An aspartate in a loop of the target, a lipocalin-like domain-containing protein, lies against the heavy chain of the starting antibody Fv, offering a negative charge and hydrogen-bonding partners.

The target sequence is: MKKSIIFCALLVLFCSCSNDNIKAVTTDYQGKWELYQMSGNIPNGETTGAAMEWQEYYFFNTDGSFTKSRTRNGTKTEISGTYIITKIQEESFLELTYKTNSELIGSCYGNNKEELTILPNSVLSSSWKNCDGPGLEYKKTN

The starting antibody is: VH: QVQLVQSGAEVKKPGSSVKVSCKVSGGSVIDMSVNWVRQAPGQGLEWMGRIVVIKGLINYAQKFQGRVTITADESTSTAYMELSSLRSEDTAVYYCARLPYWGYRTIWGQGTMVTVSS VL: DIQMTQSPSSLSASVGDRVTITCQASQDVFSALNWYQHKPGKAPNLLISDADRLQTGVPSRFSGSGSGTHFTFTISSLQPEDIATYYCQHSLNSARRTFGQGTKLEIK

Structure prediction before any mutation:
């Protein structure tokens, strides 16, 4: 009884580390993240503000859900999914999984997943540029 | 300015393999994906596969799965495509290419003629 | 793989004619479809992205339309320099870049 209670408490604490990671990560990224810069594969070809080909944001929720919204040529399109935080060596990523396929998914993986690199100064950077997609940089706007 | 420079023409026997190189100059292979596209005489463009070097992602067209191997060497900034078990219908010009989803124009290598004959 | 089927396979037309080429995708690709021009001895050239977005420097006589599985490419007034083979290619999935079989355009 006492050993089982202590073991369960310790397991809960270490499982809480897993839950704390999920909570801490989703809490850390909760809110609205707006596209502030688009770039191509030419130096100094960046666009910002109204000059960007489309306007876009993510809204990340604390429960691990998200919405992605793109406004292009006056038309707003939304899609949703779930996200987790992944750490590989020294880099951290938001891994997004979409409910359905969509043209809004900017991915190199050929599936319903998208990856955002977590950068310093509260910046998320799409990995789509790694396979000749546009460079897409997002800032939290609260 | 990024350029894709391919290895020279090759004549091969049926059943052998060919390995075509694609050197990235004016840029680095790590900063792009490299697609392989071929065109047989009198035929259209046929996508064979691609590599995203920085992510280690490789995808092959279903038709070539099991016969094509795409690799890259970061230190020489060079991508490779190897096609095994060659047949006469593999006679084609083989291109490496950067095929942007969005942005600027495509970038193509000069092509490598591979002739498969007995 | 998503299969792309073009129609027609070849086409002869006179200078000034309106030319239409179609492309059918085996699955919904939304608006993620590109059109390329390939002239003998040259690299393929991207003309239209995202079904209808004309690339910089491409003449306005070229246009595209459609969504889902059916797409149309149009040359409003054919010019002698438009002799080429034209390809559609889906861009829905960056991991795969399937081309249509091509449409060879000749001038009478």
């Amino acid at each position: 009884m006492k050993k089982s209670i202590i073991f369960c408490a310790l397991l809960v604490l270490f499982c809480s580390c897993s839950n704390d990671n999920i909570k801490a990560v989703t809490t850390d990224y909760q809110g609205k993240w707006e596209l502030y810069q688009m770039s191509g594969n030419i130096p100094n070809g960046e666009t910002t503000g109204a000059a960007m080909e489309w306007q876009e944001y993510y809204f990340f929720n604390t429960d691990g859900s998200f919405t992605k919204s793109r406004t292009r040529n006056g038309t707003k399109t939304e899609i949703s999914g779930t996200y987790i935080i992944t750490k590989i060596q020294e880099e951290s990523f938001l891994e997004l999984t979409y409910k359905t396929n969509s043209e809004l998914i900017g991915s190199c993986y050929g599936n319903n997943k998208e990856e955002l690199t977590i950068l310093p100064n509260s910046v998320l950077s799409s990995s789509w540029k790694n396979c000749d997609g546009p460079g897409l940089e997002y800032k939290k706007t609260n | 300015q990024v350029q894709l420079v391919q290895s020279g023409a090759e004549v091969k026997k049926p059943g052998s393999s060919v390995k075509v190189s694609c050197k990235v100059s004016g840029g680095s292979v790590i900063d792009m994906s490299v697609n392989w596209v071929r065109q047989a005489p009198g035929q259209g463009l046929e996508w064979m596969g691609r590599i995203v070097v920085i992510k280690g992602l490789i995808n092959y067209a279903q038709k070539f799965q099991g016969r094509v191997t795409i690799t890259a060497d970061e230190s020489t900034s060079t991508a490779y495509m190897e096609l095994s078990s060659l047949r006469s219908e593999d006679t084609a010009v083989y291109y490496c290419a950067r095929l942007p989803y969005w942005g600027y124009r495509t970038i193509w290598g000069q092509g490598t003629m591979v002739t498969v004959s007995s | 793989d998503i299969q792309m089927t073009q129609s027609p396979s070849s086409l002869s037309a006179s200078v000034g004619d309106r030319v239409t080429i179609t492309c059918q995708a085996s699955q919904d690709v939304f608006s993620a479809l590109n059109w390329y021009q390939h002239k003998p001895g040259k690299a393929p050239n991207l003309l239209i992205s995202d079904a209808d977005r004309l690339q910089t420097g491409v003449p306005s006589r070229f246009s595209g339309s459609g969504s889902g599985t059916h797409f149309t490419f149009t040359i409003s007034s054919l010019q002698p320099e438009d002799i080429a083979t034209y390809y559609c290619q889906h861009s829905l999935n960056s991991a795969r870049r399937t081309f249509g079989q091509g449409t060879k355009l000749e001038i009478k």

None of these antibodies has been made or assayed; all structures and effects on binding are computed. Numbering runs sequentially along each chain, and residues with no heavy-chain or light-chain label are the target's.

That aspartate, Asp132, forms a salt bridge with heavy-chain Arg98 and hydrogen bonds with heavy-chain Ser33 and Tyr101. Nearby, heavy-chain Trp102 rests against Met38, Ser39, Glu53, Trp54 and Pro134, while light-chain Phe30 covers the loop from Asn101 to Glu103. Each candidate is compared with the parent sequence, the best design so far, and replaces it only by improving on it.

The first candidate, heavy-chain L99I with light-chain A95L, is predicted to be deleterious. Heavy-chain position 99 only brushes Asp132 either way. The larger light-chain Leu95 packs on Gly110, but neighbouring light-chain Ser94 trades its hydrogen bond to the Ser107 backbone for one to Trp128, suggesting that the bulk disturbs this antibody loop.

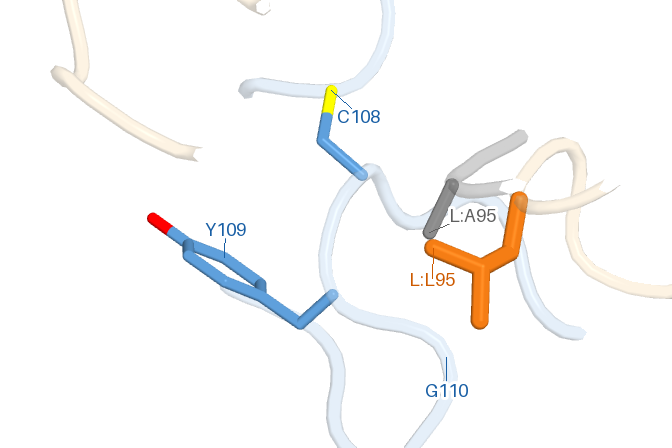
Light-chain A95L beside Cys108, Tyr109 and Gly110, with the old side chain gray, the new one orange and target residues blue. These views use one predicted model apiece and draw its polar contacts as dashes; the description keeps to bonds found in a majority of the models.

Heavy-chain L57I/Y101F is predicted to be neutral, so the parent sequence stays. Heavy-chain Ile57 packs on Cys108 and Tyr109 as the leucine does. Heavy-chain Phe101 keeps Trp128 and adds Cys131 and Gly133, perhaps offsetting a lost backbone hydrogen bond to Asp132.

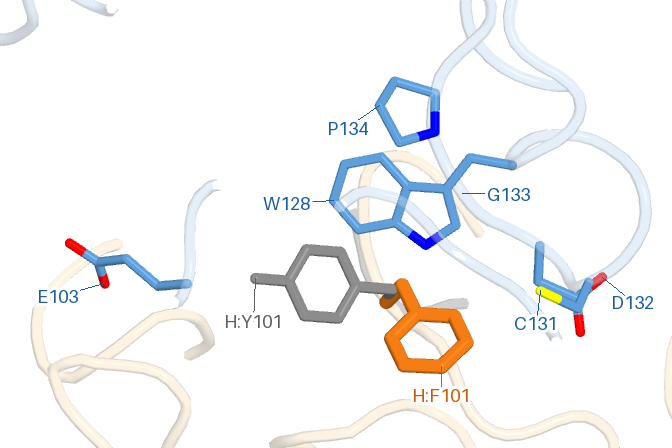
Heavy-chain Y101F with Trp128 and the stretch from Cys131 to Pro134.

With heavy-chain I54H/Y104F and light-chain F30Y/A95I, the antibody is much less likely to bind, by the model. Heavy-chain His54 scarcely reaches Asn130, where isoleucine packs, and heavy-chain Phe104 moves from Ile42 to Gly40, Asn41 and Asp132. Light-chain Tyr30 hydrogen-bonds to the Asn101 backbone. Light-chain Ile95 packs on Tyr109 and Gly110, and the bond to Ser107 disappears again. No single mutation can be blamed.

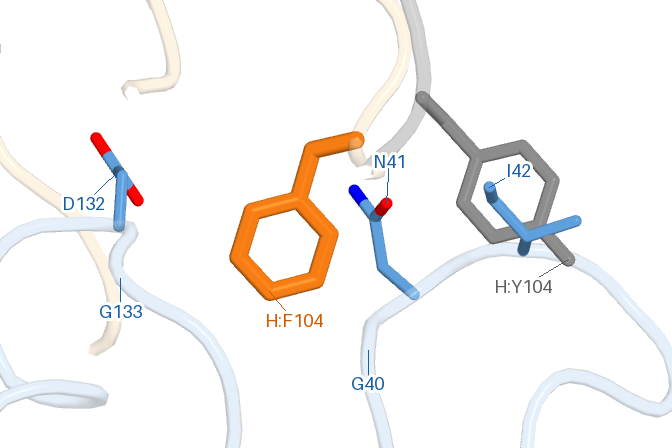
Heavy-chain Y104F among Gly40, Asn41, Ile42 and Asp132.

Heavy-chain S33G/L57D/W102F with light-chain S31A is predicted to be strongly deleterious. Heavy-chain Gly33 has no side chain to lay on Cys131, and the charged heavy-chain Asp57 loses Cys108. Heavy-chain Phe102, smaller than tryptophan and lacking its ring nitrogen, gives up Ser39, Trp54 and a hydrogen bond to Glu53. Light-chain Ala31 retains the backbone bond to Glu103, so the heavy-chain losses are the likelier cause.

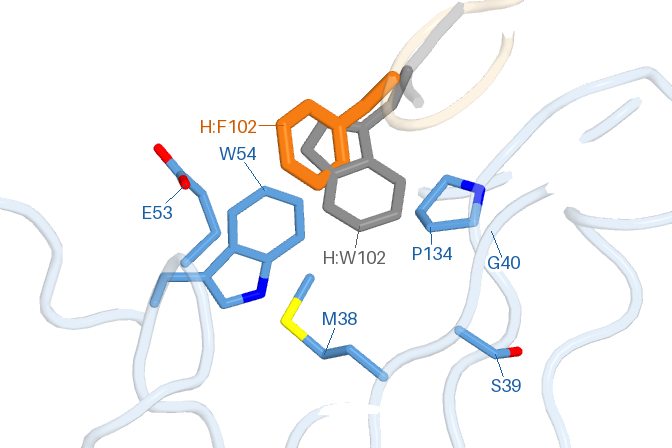
Heavy-chain W102F with Met38, Ser39, Glu53, Trp54 and Pro134.

Combining heavy-chain M32F with light-chain A32L is predicted to be beneficial, and this becomes the parent sequence. Heavy-chain Phe32, like the methionine, only grazes Asn130 and Asp132. Light-chain Leu32 packs on Glu103, whereas alanine has no steady contact. That added reach may explain the gain, although the mutations are not tried separately.

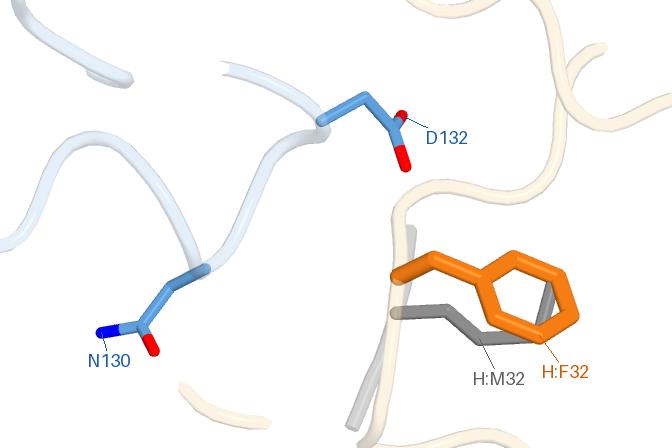
Heavy-chain M32F near Asn130 and Asp132.

Heavy-chain K55F/G103N leaves the modelled likelihood of binding about the same and is not kept. Heavy-chain Phe55 exchanges the lysine's salt bridge with Glu115 for packing on Ile6, Cys108, Ser127 and Asn130. Heavy-chain Asn103 packs on Ile42 and forms backbone hydrogen bonds with Asn41 and Ile42, which glycine lacks. Gains and losses may cancel.

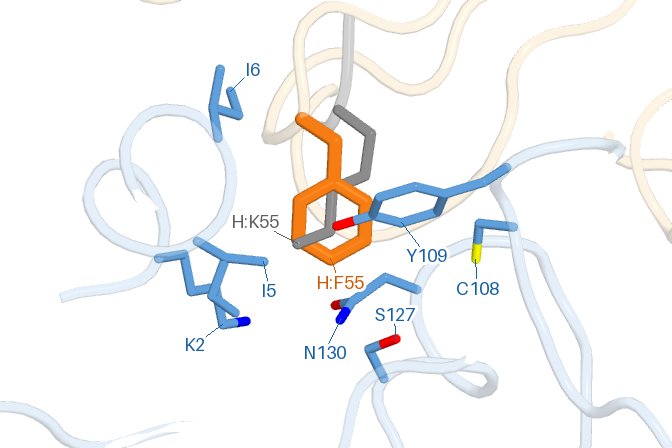
Heavy-chain K55F with Ile6, Cys108, Ser127 and Asn130.

The candidate carrying heavy-chain D31H/S33L is far less likely to bind, by the model. Heavy-chain His31 loses the aspartate's faint contact with Lys129 and Asn130. Heavy-chain Leu33 still packs on Cys131, but puts a bulky nonpolar group against Asp132 where serine offers a hydrogen bond. Crowding that charge is plausibly costly.

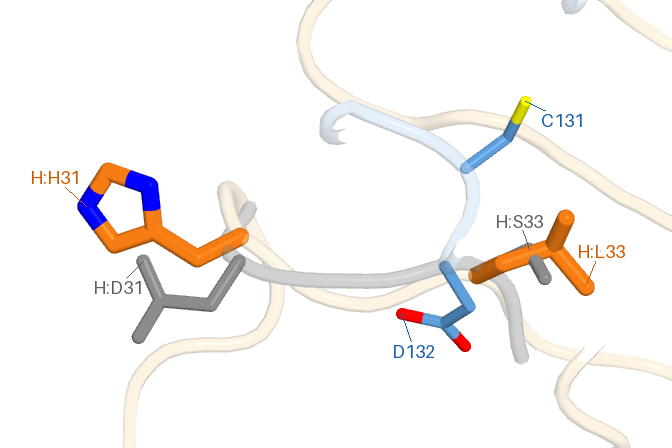
Heavy-chain S33L and D31H with Cys131 and Asp132.

Heavy-chain D31K/S33A/G103N with light-chain R96L is more likely to bind, by the model, and all are carried forward. Heavy-chain Ala33 keeps Cys131 without the hydrogen bond to Asp132, so the trouble with leucine may be its size rather than the missing hydroxyl. Heavy-chain Lys31 and Asn103 touch the target only lightly, and light-chain position 96 has no steady contact before or after. Light-chain Ser31 even loses its bond to Glu103, so the contacts do not explain the improvement.

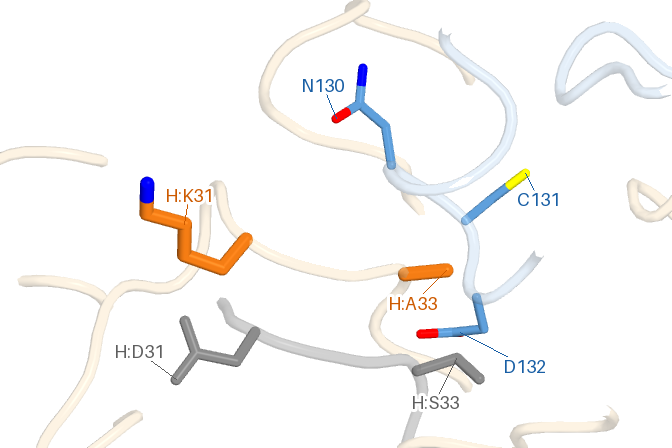
Heavy-chain S33A and D31K with Asn130, Cys131 and Asp132.

For heavy-chain K55F/T106G, the prediction is strongly deleterious. Heavy-chain Phe55 again gives up Glu115, this time packing on Ile88, Phe93, Cys108, Tyr109 and Ser127. Heavy-chain position 106 stays off the target, yet heavy-chain Trp102 loses Ser39, Gly40 and its hydrogen bond to Glu53. Since K55F also appears in a neutral candidate, the glycine may be responsible, perhaps by loosening the loop that bears the tryptophan.

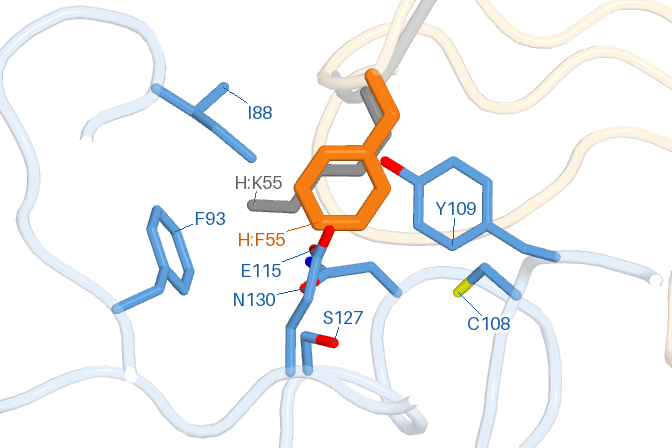
Heavy-chain K55F with Ile88, Phe93, Cys108, Tyr109, Glu115 and Ser127.

Heavy-chain V52I/V53I/Y104E plus light-chain F30V makes binding much less likely, by the model. Heavy-chain Ile52 keeps Cys131 but loses Asn130, while heavy-chain position 53 remains out of contact. Heavy-chain Glu104 loses the tyrosine's packing on Asp132 and hydrogen bond to the Gly133 backbone, and its negative charge may suit this acidic region poorly. Light-chain Val30 holds Glu103 but not Asn101 or Ser102.

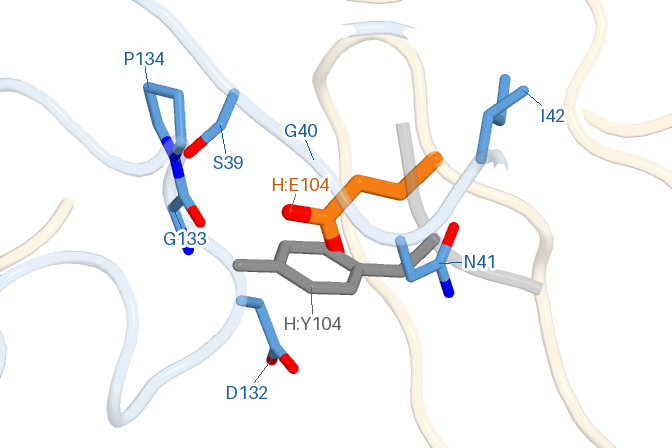
Heavy-chain Y104E with Gly40, Asn41, Asp132 and Gly133.

Heavy-chain P100G paired with light-chain D52S is predicted to be beneficial, giving a new parent sequence. Neither adds a contact itself: heavy-chain position 100 still skims Asp132, and light-chain position 52 stays clear of the target. However, heavy-chain Trp102 gains packing on Asn41 and Gly133. Replacing a rigid proline with glycine may let it settle more fully.

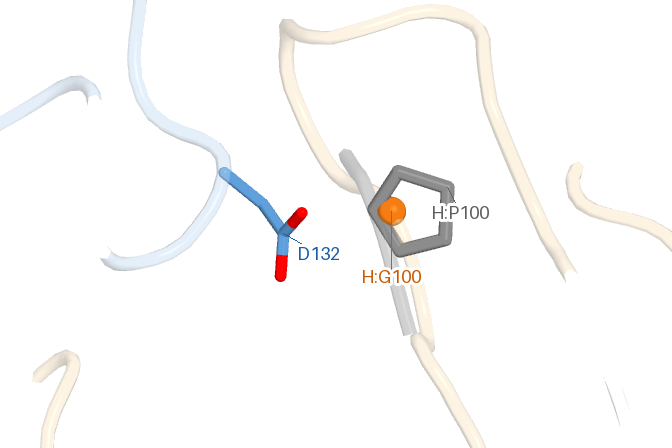
Heavy-chain P100G next to Asp132.

By the model, heavy-chain V52A with light-chain D50I is less likely to bind. Heavy-chain Ala52 hardly reaches Asn130, on which valine packs. Light-chain Ile50 packs on Glu53 and Arg72 and makes a backbone hydrogen bond to the latter, but cannot reproduce the aspartate's salt bridge with it. Heavy-chain Trp102 also loses Asn41 and Trp54. The new contacts apparently fail to compensate.

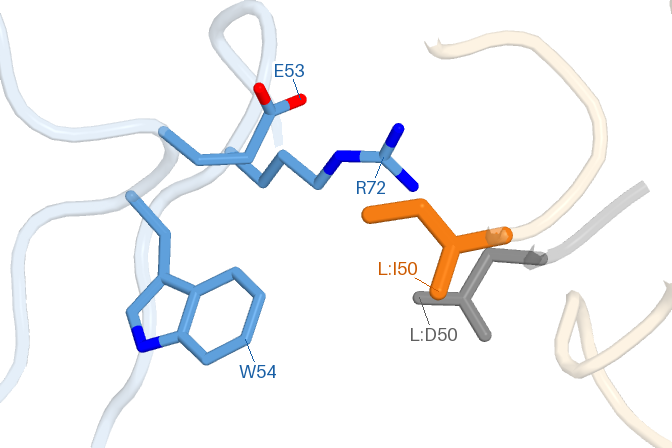
Light-chain D50I with Glu53, Trp54 and Arg72.

A deleterious effect is predicted for heavy-chain F32Y/L57I/G100R with light-chain A95K. Heavy-chain Tyr32 gains Lys129, heavy-chain Ile57 preserves the leucine's contacts, and light-chain Lys95 only grazes Gly110. Heavy-chain Arg100 packs on Asn41 and Asp132, but the antibody shifts on the target, breaking the salt bridge from heavy-chain Arg98 to Asp132. The long arginine may crowd a spot where glycine leaves room.

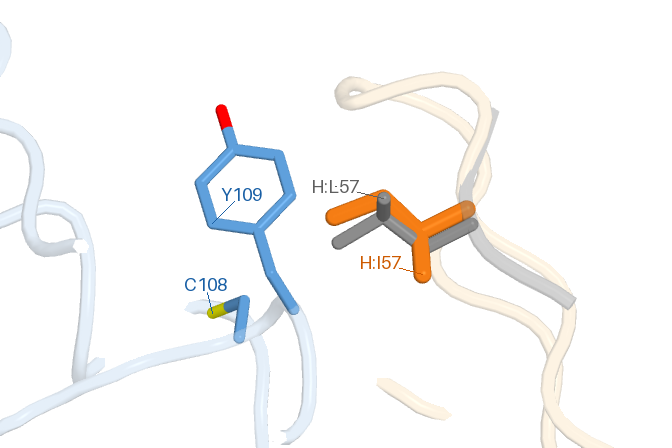
Heavy-chain L57I against Cys108 and Tyr109.

Heavy-chain R50M with light-chain F30T lowers the modelled likelihood of binding. Methionine cannot donate the arginine's hydrogen bond to the Cys108 backbone, and the smaller light-chain Thr30 keeps Ser102 and Glu103 but loses Asn101. Heavy-chain Trp102 also lets go of Asn41, Gly133 and its backbone bond with Asp132. Either mutation could be at fault.

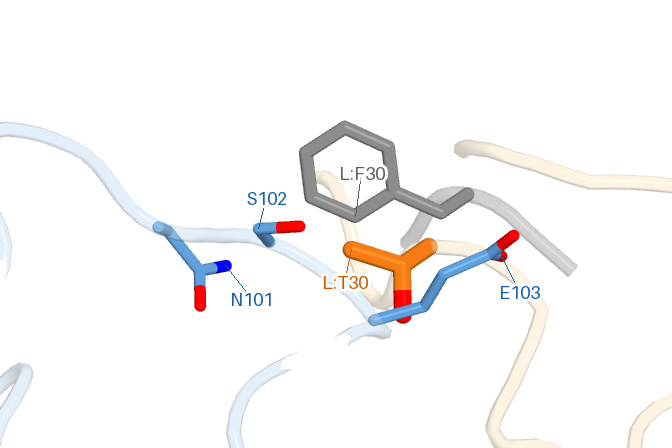
Light-chain F30T beside Asn101, Ser102 and Glu103.

Heavy-chain W102I with light-chain T56E is predicted to be deleterious. Heavy-chain Ile102 retains Glu53, Trp54 and Pro134 but loses Met38, Gly40, Asn41, Gly133 and the backbone bond with Asp132, which also loses its salt bridge to heavy-chain Arg98. Light-chain Glu56 drops only faint contacts with Asn41 and Ile42, so removing the broad tryptophan ring probably matters more.

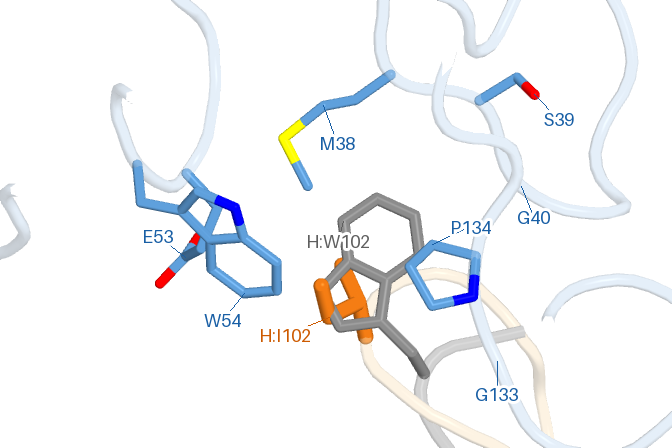
Heavy-chain W102I with Met38, Gly40, Glu53, Trp54, Gly133 and Pro134.

The best design carries heavy-chain D31K/M32F/S33A/P100G/G103N and light-chain A32L/D52S/R96L. By the model, it is far more likely to bind than the starting antibody, and its interface is predicted with confidence.

Its sequence is: VH: QVQLVQSGAEVKKPGSSVKVSCKVSGGSVIKFAVNWVRQAPGQGLEWMGRIVVIKGLINYAQKFQGRVTITADESTSTAYMELSSLRSEDTAVYYCARLGYWNYRTIWGQGTMVTVSS VL: DIQMTQSPSSLSASVGDRVTITCQASQDVFSLLNWYQHKPGKAPNLLISDASRLQTGVPSRFSGSGSGTHFTFTISSLQPEDIATYYCQHSLNSALRTFGQGTKLEIK

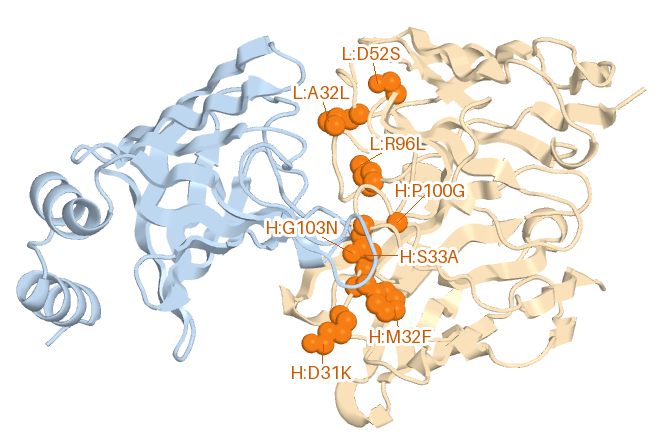
The final complex, with the target pale blue, the antibody pale orange and side chains that differ from the start shown as orange spheres.

For this target, the predictions favor tryptophan at heavy-chain 102, spanning Met38, Glu53, Trp54 and Pro134, with an aromatic ring at heavy-chain 101 against Trp128 and a flexible glycine at heavy-chain 100. They favor alanine at heavy-chain 33 on Cys131, and medium aliphatic side chains at heavy-chain 52 and 54 on Asn130 and at heavy-chain 57 on Cys108 and Tyr109. The loop around Glu103 suits light-chain Phe30 and Leu32. The polar anchors retained are heavy-chain Arg98 to Asp132, heavy-chain Arg50 to the Cys108 backbone, light-chain Asp50 to Arg72 and light-chain Arg53 to Glu53, along with the possibly more replaceable heavy-chain Lys55 to Glu115.

The predictions disfavor shrinking heavy-chain Trp102 or light-chain Phe30, adding bulk at heavy-chain 33 or light-chain 95, and placing acidic residues at heavy-chain 57 or 104. Because every candidate combines mutations, each of these preferences is an inference.